The target is a YCII-related domain-containing protein from Harpellales, an order of fungi, and the sequence used here may be only one domain of it. Our binder is a nanobody, a single antibody domain that reaches its target mainly through three loops, CDR1, CDR2 and CDR3. Every structure and every binding outcome below comes from a computer prediction; nothing has been measured in a laboratory.

Target sequence: MGEKTKKMFIAFIRDYTDSECLSRRMASLKPHLADVKKLMKSKVFHSGSVMLNDEGKLCGSIIYLNADSEQEVREIIEKDMFYKNNVWDKDSIIIQKVAIPRL

Starting nanobody: EVQLVESGGGLVRAGGSLRLSCAASLRTRNIRILPVGWFRQDPGKEREFVAAISWDSGSTSYPDSVKGRFTISKDNARNAVYLQMNNLKPEDTAVYYCAVLALNEETGILDLYWGQGTQVTVSS

The predicted pose of the binder on its target:
């Protein structure tokens, strides 16, 4: 399979902190999930989680992606409606190549 | 885990008002409701965002097409969300859906739930 030769990346992304951010998140949710489903079918999307703060509020995303490069991961993030509609804080994006240990 | 029931739709003349309700029934005590929203859809068209409220902060958001006319509110004790629609126009005619994000605090799983919808028809 193609993903056996691809690299694994984590993207750590915070949401903006303004009071309107969660409403923008809800408004963008359907197209965001549709894009994730496409990435799952192509085996680019490995797994992900929504970040919660100490008050239990949604505050970001952690996404594991199979990709050839950090640039490919950044392009995927920048196409996402959460990026385009200012749910994801564009200055908060950290992309790191990773390996998942087998335990 | 969550069942949503919308009510309050109907037929109204342009300029009139309707109040929609969305009641959530929780199957377990470990479910926390997060953001809640209203969406609408005409036959053959894509579902359109109408209003959202943050369950915790009460912060609201509306597209320009309904801003100033529609108000979303909540009642945490009843697990209910409301949409007050004033000065209705024929273009507001649609099936209105409520949607919630619900966190199962025991499992950590976040799921999106939709109601079955309620018809709003605004006549000229």
């Amino acid at each position: 399979m193609g993903e056996k030769t691809k690299k694994m990346f984590i993207a750590f992304i915070r949401d903006y902190t303004d009071s309107e951010c969660l409403s923008r998140r809800m408004a963008s949710l359907k197209p965001h999930l549709a894009d994730v489903k496409k990435l799952m079918k192509s085996k680019v999307f490995h797994s992900g989680s929504v970040m919660l703060n100490d008050e239990g509020k949604l505050c970001g995303s952690i996404i594991y992606l199979n990709a050839d490069s950090e640039q490919e991961v950044r392009e995927i993030i920048e196409k996402d409606m959460f990026y385009k509609n200012n749910v994801w804080d564009k200055d908060s994006i950290i992309i790191q190549k990773v390996a998942i240990p087998r335990l | 885990e969550v069942q949503l029931v919308e009510s309050g739709g109907g037929l109204v003349r342009a300029g009139g008002s309707l109040r929609l309700s969305c009641a959530a029934s929780l199957r377990t005590r470990n479910i926390r409701i997060l953001p809640v929203g209203w969406f609408r859809q005409d036959p053959g068209k894509e579902r359109e965002f109408v209003a959202a409220i943050s369950w915790d902060s009460g912060s609201t958001s509306y597209p320009d097409s309904v801003k100033g006319r529609f108000t979303i509110s909540k009642d945490n004790a009843r697990n209910a969300v409301y949409l007050q629609m004033n000065n209705l126009k024929p273009e507001d005619t649609a099936v209105y859906y409520c949607a919630v994000l619900a966190l199962n605090e025991e499992t950590g799983i976040l799921d999106l739930y939709w109601g079955q919808g309620t018809q709003v028809t605004v006549s000229s």

Residues are numbered sequentially along each chain as shown, not by an antibody scheme.

The site combines a helical face, a strand and a loop. The helical part offers Ser23, Met26, Ala27, Leu29 and Lys30, the strand offers Val50, and the loop offers Glu55 and Leu58. It is largely greasy, with charge around the edges. In the starting model, the nanobody's Leu110 and Leu112, both in CDR3, rest against the target's Val50 and Leu29. Its Pro35 in CDR1 covers Leu58, and Arg32, also in CDR1, hydrogen-bonds to the backbone of Glu55. From the framework, Phe39 and Phe49 meet Met26 and Ala27, while Ser61 in CDR2 sits against Ser23.

Each design below changes one or two nanobody residues in the working design, which is the best version so far.

## Design 1: R29S + L112Y

If we introduce R29S + L112Y, what we will see is steady predicted binding, so the working design stays as it is. Arg29, in CDR1, has no lasting contact with the target, and neither does Ser29. In CDR3, Tyr112 keeps the packing that Leu112 has against the target's Leu29. The nanobody's Pro35 loses its contact with Leu58. A likely reason for the even result is that tyrosine's ring still offers Leu29 a broad, partly greasy surface.

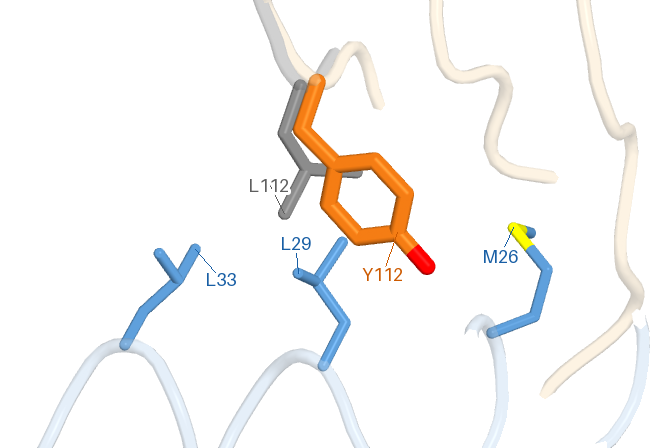
L112Y in close-up beside the target's Met26, Leu29 and Leu33, with the old side chain gray, the new one orange and the target blue. Only one of the repeated predictions is pictured each time, with dashes for its possible hydrogen bonds; the description keeps to bonds found in a majority of the models.

## Design 2: L103I + L110Y

For L103I + L110Y, the model expects binding to fall, and the working design is kept. Both residues are in CDR3. Leu103 makes only light contact with the target's Leu52, while Leu110 packs against Val50. With the pair changed, the model no longer settles on a dependable placement, so there are no new contacts to read. Tyrosine's bulk and polar hydroxyl may suit the greasy spot at Val50 poorly, but the two substitutions are not separated here.

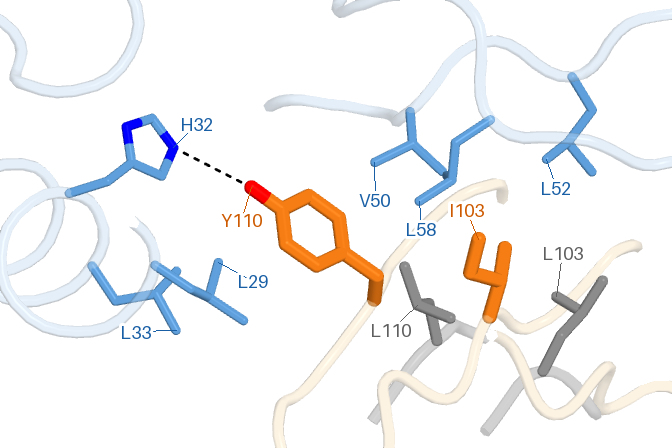
L103I and L110Y in close-up, with the target's Val50, Leu52 and Leu58 among the residues drawn.

## Design 3: V36W + L110S

The V36W + L110S variant is scored against the working design, and its predicted binding is judged worse. Neither substitution is carried forward. Val36, in CDR1, lightly touches the target's Met26, and Leu110 again starts out against Val50. The variant has no reliable modelled interface. Serine is small and polar, so it probably gives Val50 little of the greasy contact that leucine provides. The much larger tryptophan at 36 could also contribute.

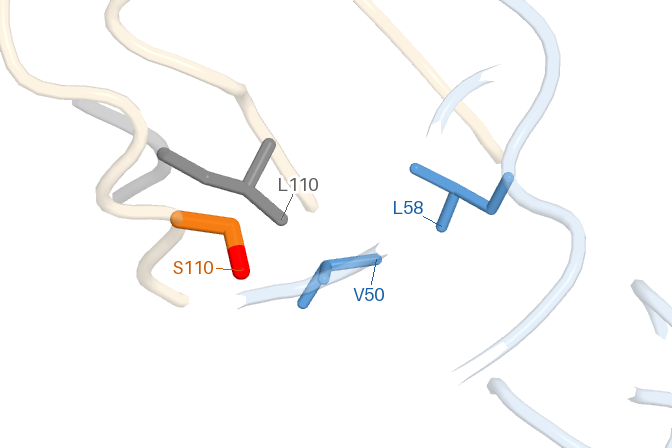
L110S laid onto the earlier design's pose, near the target's Val50 and Leu58.

## Design 4: P35A + A52R

Against the target, the P35A + A52R variant is predicted to perform on par with the working design, which therefore stays. Ala35, in CDR1, gives up Pro35's packing against the target's Leu58 and only grazes Leu22 and Met26. In CDR2, Ala52 has just a light touch on Met26, whereas Arg52 hydrogen-bonds to Ser23 and to the backbone of Ser19, and packs against Leu22, Ser23 and Met26. Elsewhere, Phe49 loses Ala27 and Ser61 loses Ser23, while Phe39 gains Ala27 and Leu110 gains Leu58. The even outcome may reflect gains and losses that cancel.

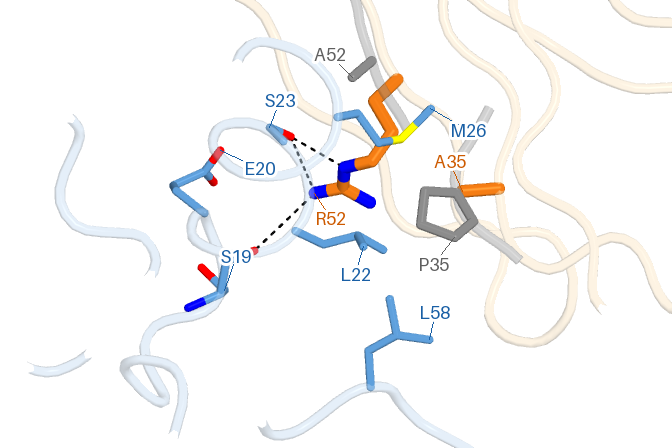
P35A and A52R in close-up, with the target's Ser19, Leu22, Ser23, Met26 and Leu58 among the residues drawn.

## Design 5: T60S

If we introduce T60S, what we will see is predicted binding that holds level, and the working design does not change. Residue 60 lies in CDR2 and has no lasting target contact as either threonine or serine. The two side chains share a hydroxyl and differ by one methyl group, so a small effect is what plain chemistry would suggest.

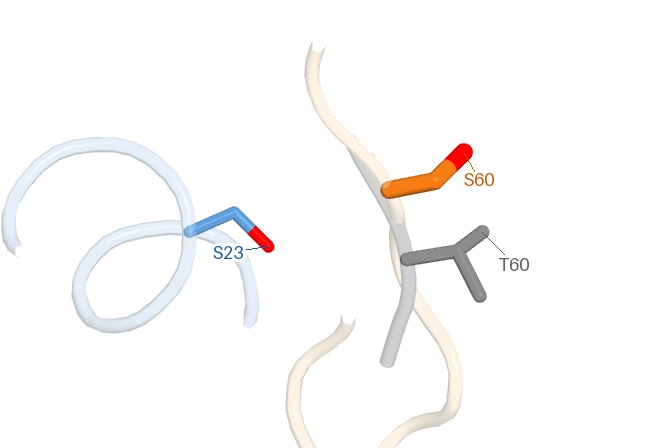
T60S in close-up, near the target's Ser23.

## Design 6: L34Q + L103T

For L34Q + L103T, the model expects binding to fall, so neither substitution is kept. Leu34, in CDR1, lightly touches the target's Gly56 and Leu58, and Leu103, in CDR3, does the same at Leu52. Both become polar, and the modelled placement is no longer trustworthy. Threonine probably offers Leu52 a less greasy partner than leucine does, though this pair cannot show which change matters.

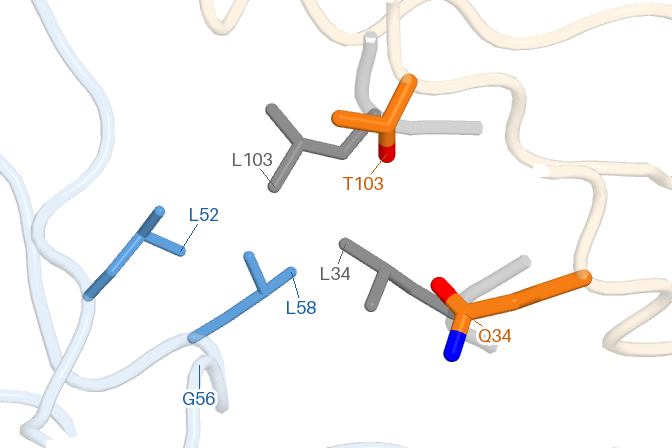
L34Q and L103T laid onto the earlier design's pose, near the target's Leu52, Gly56 and Leu58.

## Design 7: L101D + L112W

The L101D + L112W variant is scored against the working design, and its predicted binding is judged worse. The working design remains. Both positions are in CDR3. Leu101 lightly touches the target's Leu29 and Leu58, and Leu112 packs against Leu29. No dependable interface replaces these contacts. A plausible cause is the negative charge that aspartate brings close to two leucines, although tryptophan's extra bulk may matter too.

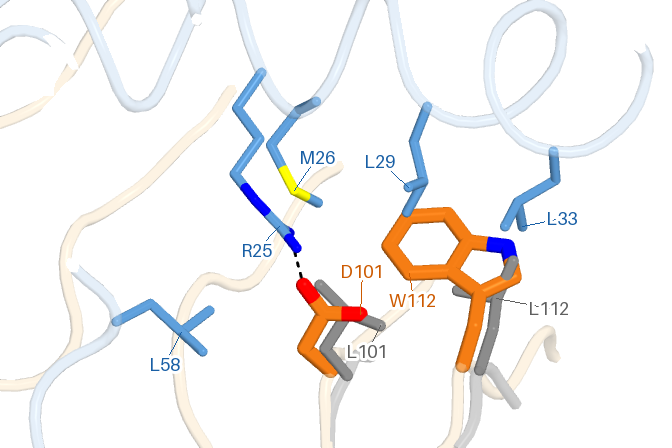
L101D and L112W in close-up, with the target's Met26, Leu29 and Leu58 among the residues drawn.

## Design 8: L110G

Against the target, the L110G variant is predicted to perform worse than the working design, and it is set aside. This time residue 110 changes alone, so the result belongs to it. Leu110 packs against the target's Val50; glycine has no side chain to do so, and the model loses confidence in the placement. The missing greasy contact is the likely reason.

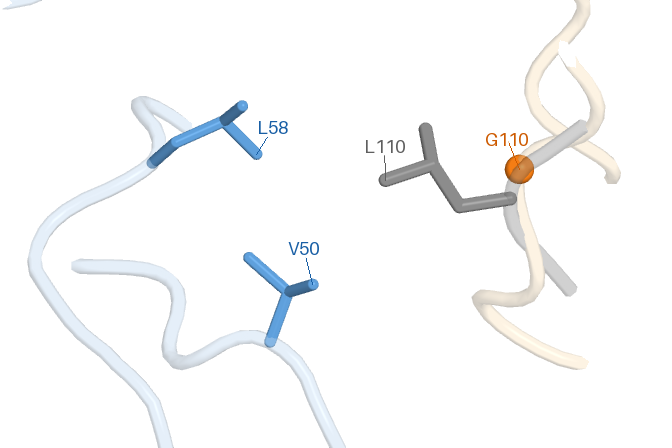
L110G laid onto the earlier design's pose, near the target's Val50 and Leu58.

## Design 9: L34Q + S54A

If we introduce L34Q + S54A, what we will see is tighter predicted binding, and both substitutions enter the working design. In CDR1, Leu34 only grazes the target's Gly56 and Leu58; Gln34 hydrogen-bonds to the backbone of Gly56 through its side chain and packs against Leu58. In CDR2, Ser54 lightly touches Leu22, while Ala54 packs against it and makes a backbone hydrogen bond to Ser23.

Nearby, Ser57 gains a hydrogen bond to the backbone of Ser19, and Ser59 gains contacts with Glu20 and Ser23. Pro35 loses Leu58 and Phe39 loses Met26. Glutamine probably helps by pairing with exposed backbone, but the two substitutions share the credit.

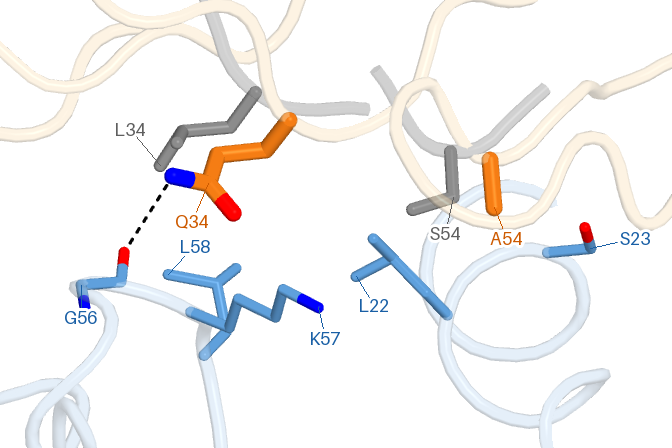
L34Q and S54A in close-up, near the target's Leu22, Ser23, Gly56 and Leu58.

## Design 10: I53E + L110K

For I53E + L110K, the model expects binding to fall far below the working design, which is retained. Ile53, in CDR2, only brushes the target's Ser23. Leu110 now packs against both Val50 and Leu58. The variant yields no dependable interface. Lysine's positive charge is a poor match for those two greasy residues, which may explain much of the loss, though the new glutamate at 53 is not ruled out.

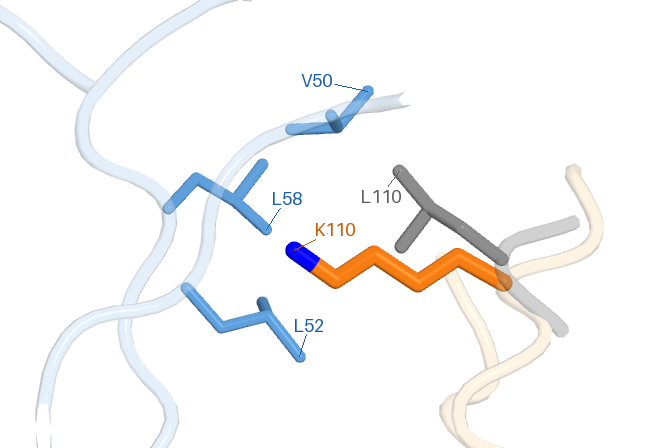
L110K laid onto the earlier design's pose, near the target's Val50, Leu52 and Leu58.

## Design 11: I53L + T60S

The I53L + T60S variant is scored against the working design, and its predicted binding is judged equivalent. Neither substitution is adopted. Both CDR2 residues touch the target's Ser23 lightly, before and after. Leucine is as greasy as isoleucine and of equal size, and serine keeps threonine's hydroxyl, so the interface probably notices little difference.

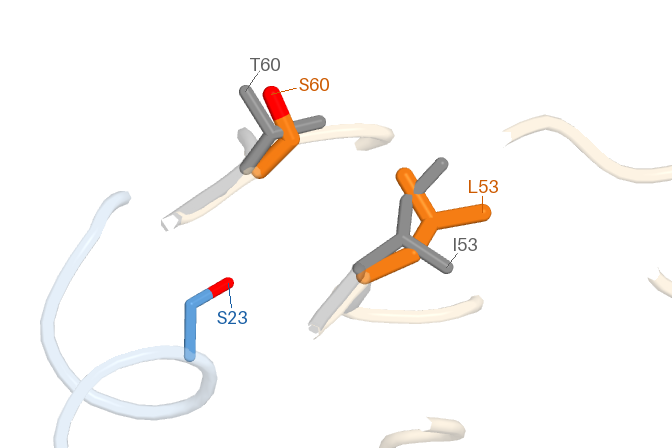
I53L and T60S in close-up, near the target's Ser23.

## Design 12: S59G

Against the target, the S59G variant is predicted to perform far better than the working design, and it becomes the new one. Ser59, in CDR2, packs against the target's Glu20 and makes a backbone hydrogen bond to Ser23. Gly59 only skims Ser19, Glu20 and Ser23, and Ala54 loses its own backbone hydrogen bond to Ser23.

In return, Gln34 hydrogen-bonds to the backbone of Leu58, Ser57 packs against Ser19, and Ser61 hydrogen-bonds to Ser23. Contacts at residue 59 itself do not explain the gain. Perhaps the smaller glycine lets its neighbors settle better.

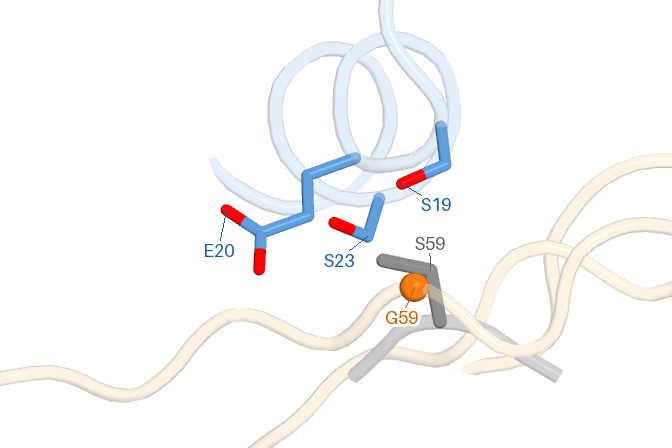
S59G in close-up, near the target's Ser19, Glu20 and Ser23.

## Design 13: D56E + L112F

If we introduce D56E + L112F, what we will see is looser predicted binding, so the working design is left alone. In CDR2, the nanobody's Asp56 forms a salt bridge with the target's Lys57. Glu56 carries the same charge on a longer side chain, yet only grazes that lysine. Phe112, in CDR3, keeps Leu29 and adds Met26, while Ser61 loses its hydrogen bond to Ser23. The lost salt bridge is a reasonable suspect, but the phenylalanine may also play a part.

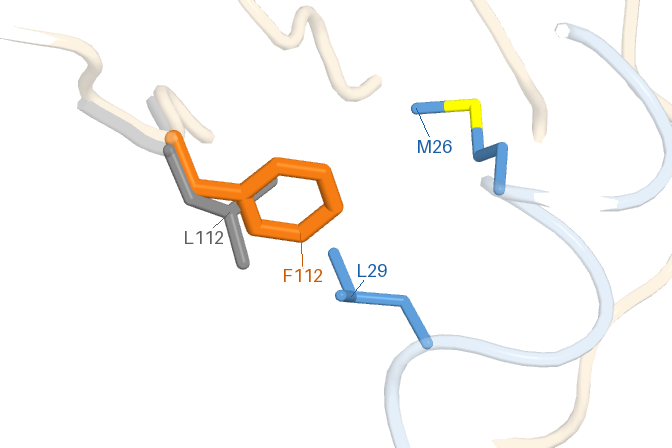
L112F in close-up, near the target's Met26 and Leu29.

## Design 14: R32G + A52N

For R32G + A52N, the model expects binding to fall by a large margin, and neither substitution is kept. Arg32, in CDR1, hydrogen-bonds to the backbone of the target's Glu55 and packs against Gly56, despite sitting close to the like-charged Lys57. Ala52, in CDR2, packs against Ser23 and Met26. The variant has no trustworthy placement. Glycine cannot replace arginine's side-chain hydrogen bond, which is a likely part of the loss; the share due to asparagine is unknown.

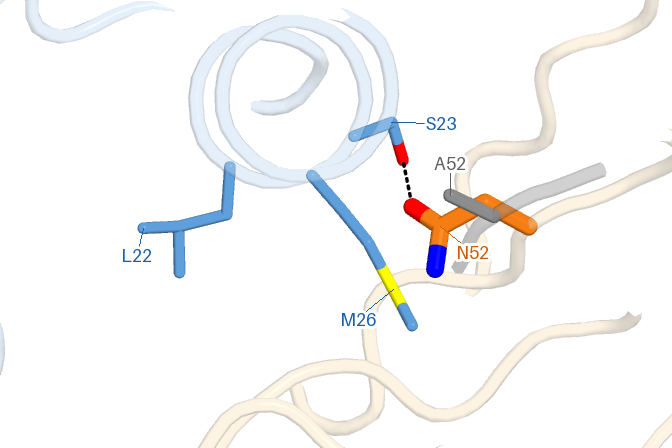
A52N in close-up, near the target's Leu22, Ser23 and Met26.

## Design 15: L103V + E105L

The L103V + E105L variant is scored against the working design, and its predicted binding is judged better. Both substitutions join the working design. In CDR3, Val103 keeps Leu103's packing against the target's Leu52. Glu105 lightly touches Glu55 and Gly56, whereas Leu105 lightly touches Leu52 and Gly56. Phe49 gains Met26, and Arg32 loses its packing against Gly56. Removing a negative charge from beside the target's Glu55 may help, but the pair is not separated.

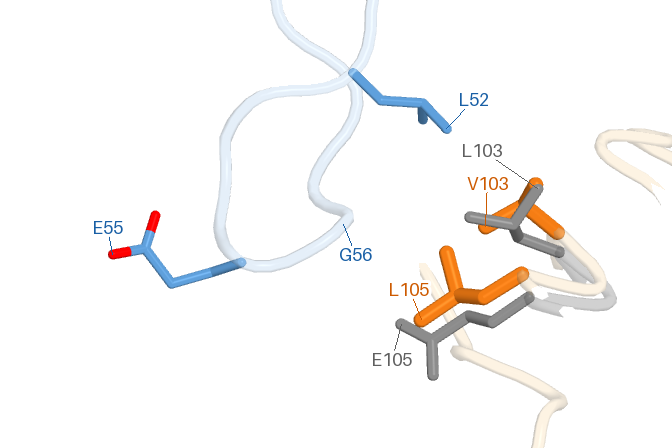
L103V and E105L in close-up, near the target's Leu52, Glu55 and Gly56.

## Design 16: G59F

Against the target, the G59F variant is predicted to perform far worse than the working design, which stays in place. Gly59 only skims the target's Ser19, Glu20 and Ser23, while Phe59 packs against Ser19 and Glu20. Gln34 also gains Leu22. However, two backbone hydrogen bonds disappear: Arg47 to Lys30 and Thr60 to Ser23. The large ring probably disturbs its surroundings more than its own contacts repay.

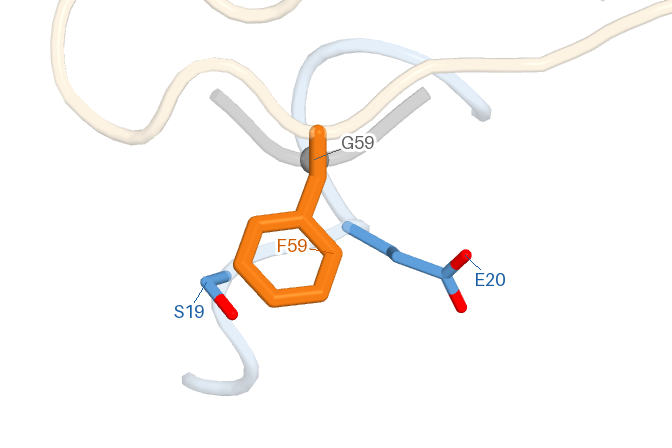
G59F in close-up, near the target's Ser19 and Glu20.

## Design 17: G37W + A54L

If we introduce G37W + A54L, what we will see is much looser predicted binding, and the working design is unchanged. Gly37, in CDR1, lightly touches the target's Met26, and Ala54, in CDR2, lightly touches Ser19, Leu22 and Ser23. The model finds no dependable arrangement for the larger pair. Crowding is the natural suspicion, since both side chains grow, but either one could be responsible.

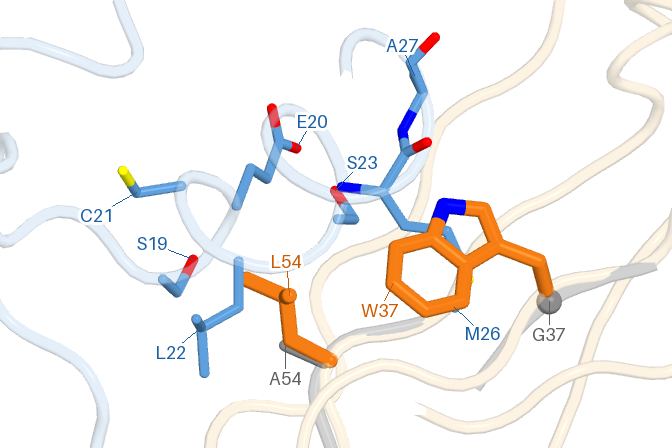
G37W and A54L laid onto the earlier design's pose, with the target's Ser19, Leu22, Ser23 and Met26 among the residues drawn.

## Design 18: Q34R + V36L

For Q34R + V36L, the model expects binding to fall sharply, so neither substitution is carried forward. Gln34 hydrogen-bonds to the backbone of the target's Gly56 and Leu58 and packs against Leu58, while Val36 lightly touches Met26. These contacts have no reliable replacement in the variant. Arginine brings positive charge to a stretch that includes the target's Lys57, a plausible source of trouble, though V36L may contribute.

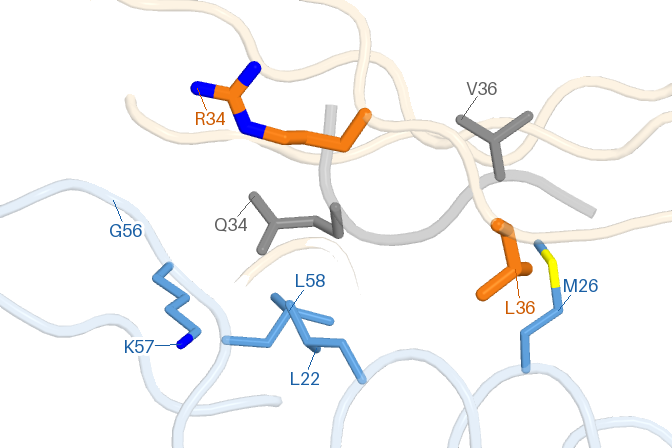
Q34R and V36L laid onto the earlier design's pose, with the target's Met26, Gly56, Lys57 and Leu58 among the residues drawn.

## The final design

The best design overall is the one reached with L103V + E105L. It carries L34Q, S54A, S59G, L103V and E105L, and is predicted to bind far better than the starting nanobody.

Final nanobody: EVQLVESGGGLVRAGGSLRLSCAASLRTRNIRIQPVGWFRQDPGKEREFVAAIAWDSGGTSYPDSVKGRFTISKDNARNAVYLQMNNLKPEDTAVYYCAVLAVNLETGILDLYWGQGTQVTVSS

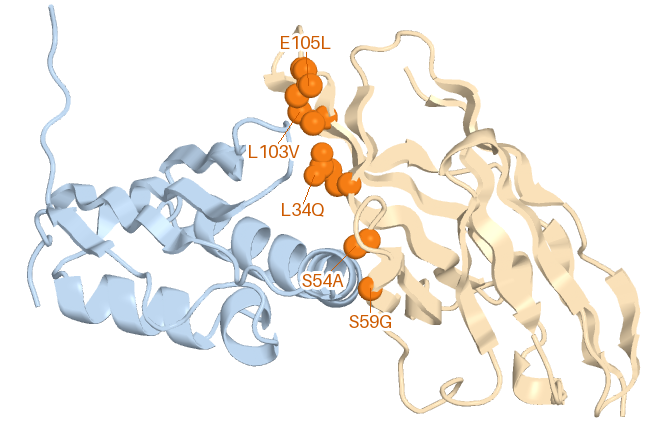
The whole final complex, with the target pale blue, the nanobody pale orange and the side chains that differ from the start shown as orange spheres.

## What this target wants from a binder

The predictions favor a greasy CDR3. Leucine at 110, against the target's Val50 and Leu58, has the clearest support: glycine alone weakens predicted binding, and tyrosine, serine and lysine all appear in weaker pairs. Leucine at 112 suits Leu29; tyrosine is tolerated, while tryptophan and phenylalanine occur only in weaker pairs. Valine at 103 serves Leu52 well, and leucine at 105 accompanies it in the better design.

In CDR1, the predictions favor side chains that hydrogen-bond to the target's loop backbone: glutamine at 34, for Gly56 and Leu58, and arginine at 32, for Glu55. Arginine at 34 is best avoided, although its test included a second change.

CDR2 favors small residues where it meets Ser19, Glu20, Leu22 and Ser23. Glycine at 59 is the firmest lesson, since serine and phenylalanine are both predicted to be far worse there. Alanine at 54 looks suitable, while leucine is doubtful. Position 60 accepts threonine or serine.

Above all, the predictions advise against placing charge on the greasy patch, or bulk where CDR2 runs close to the target.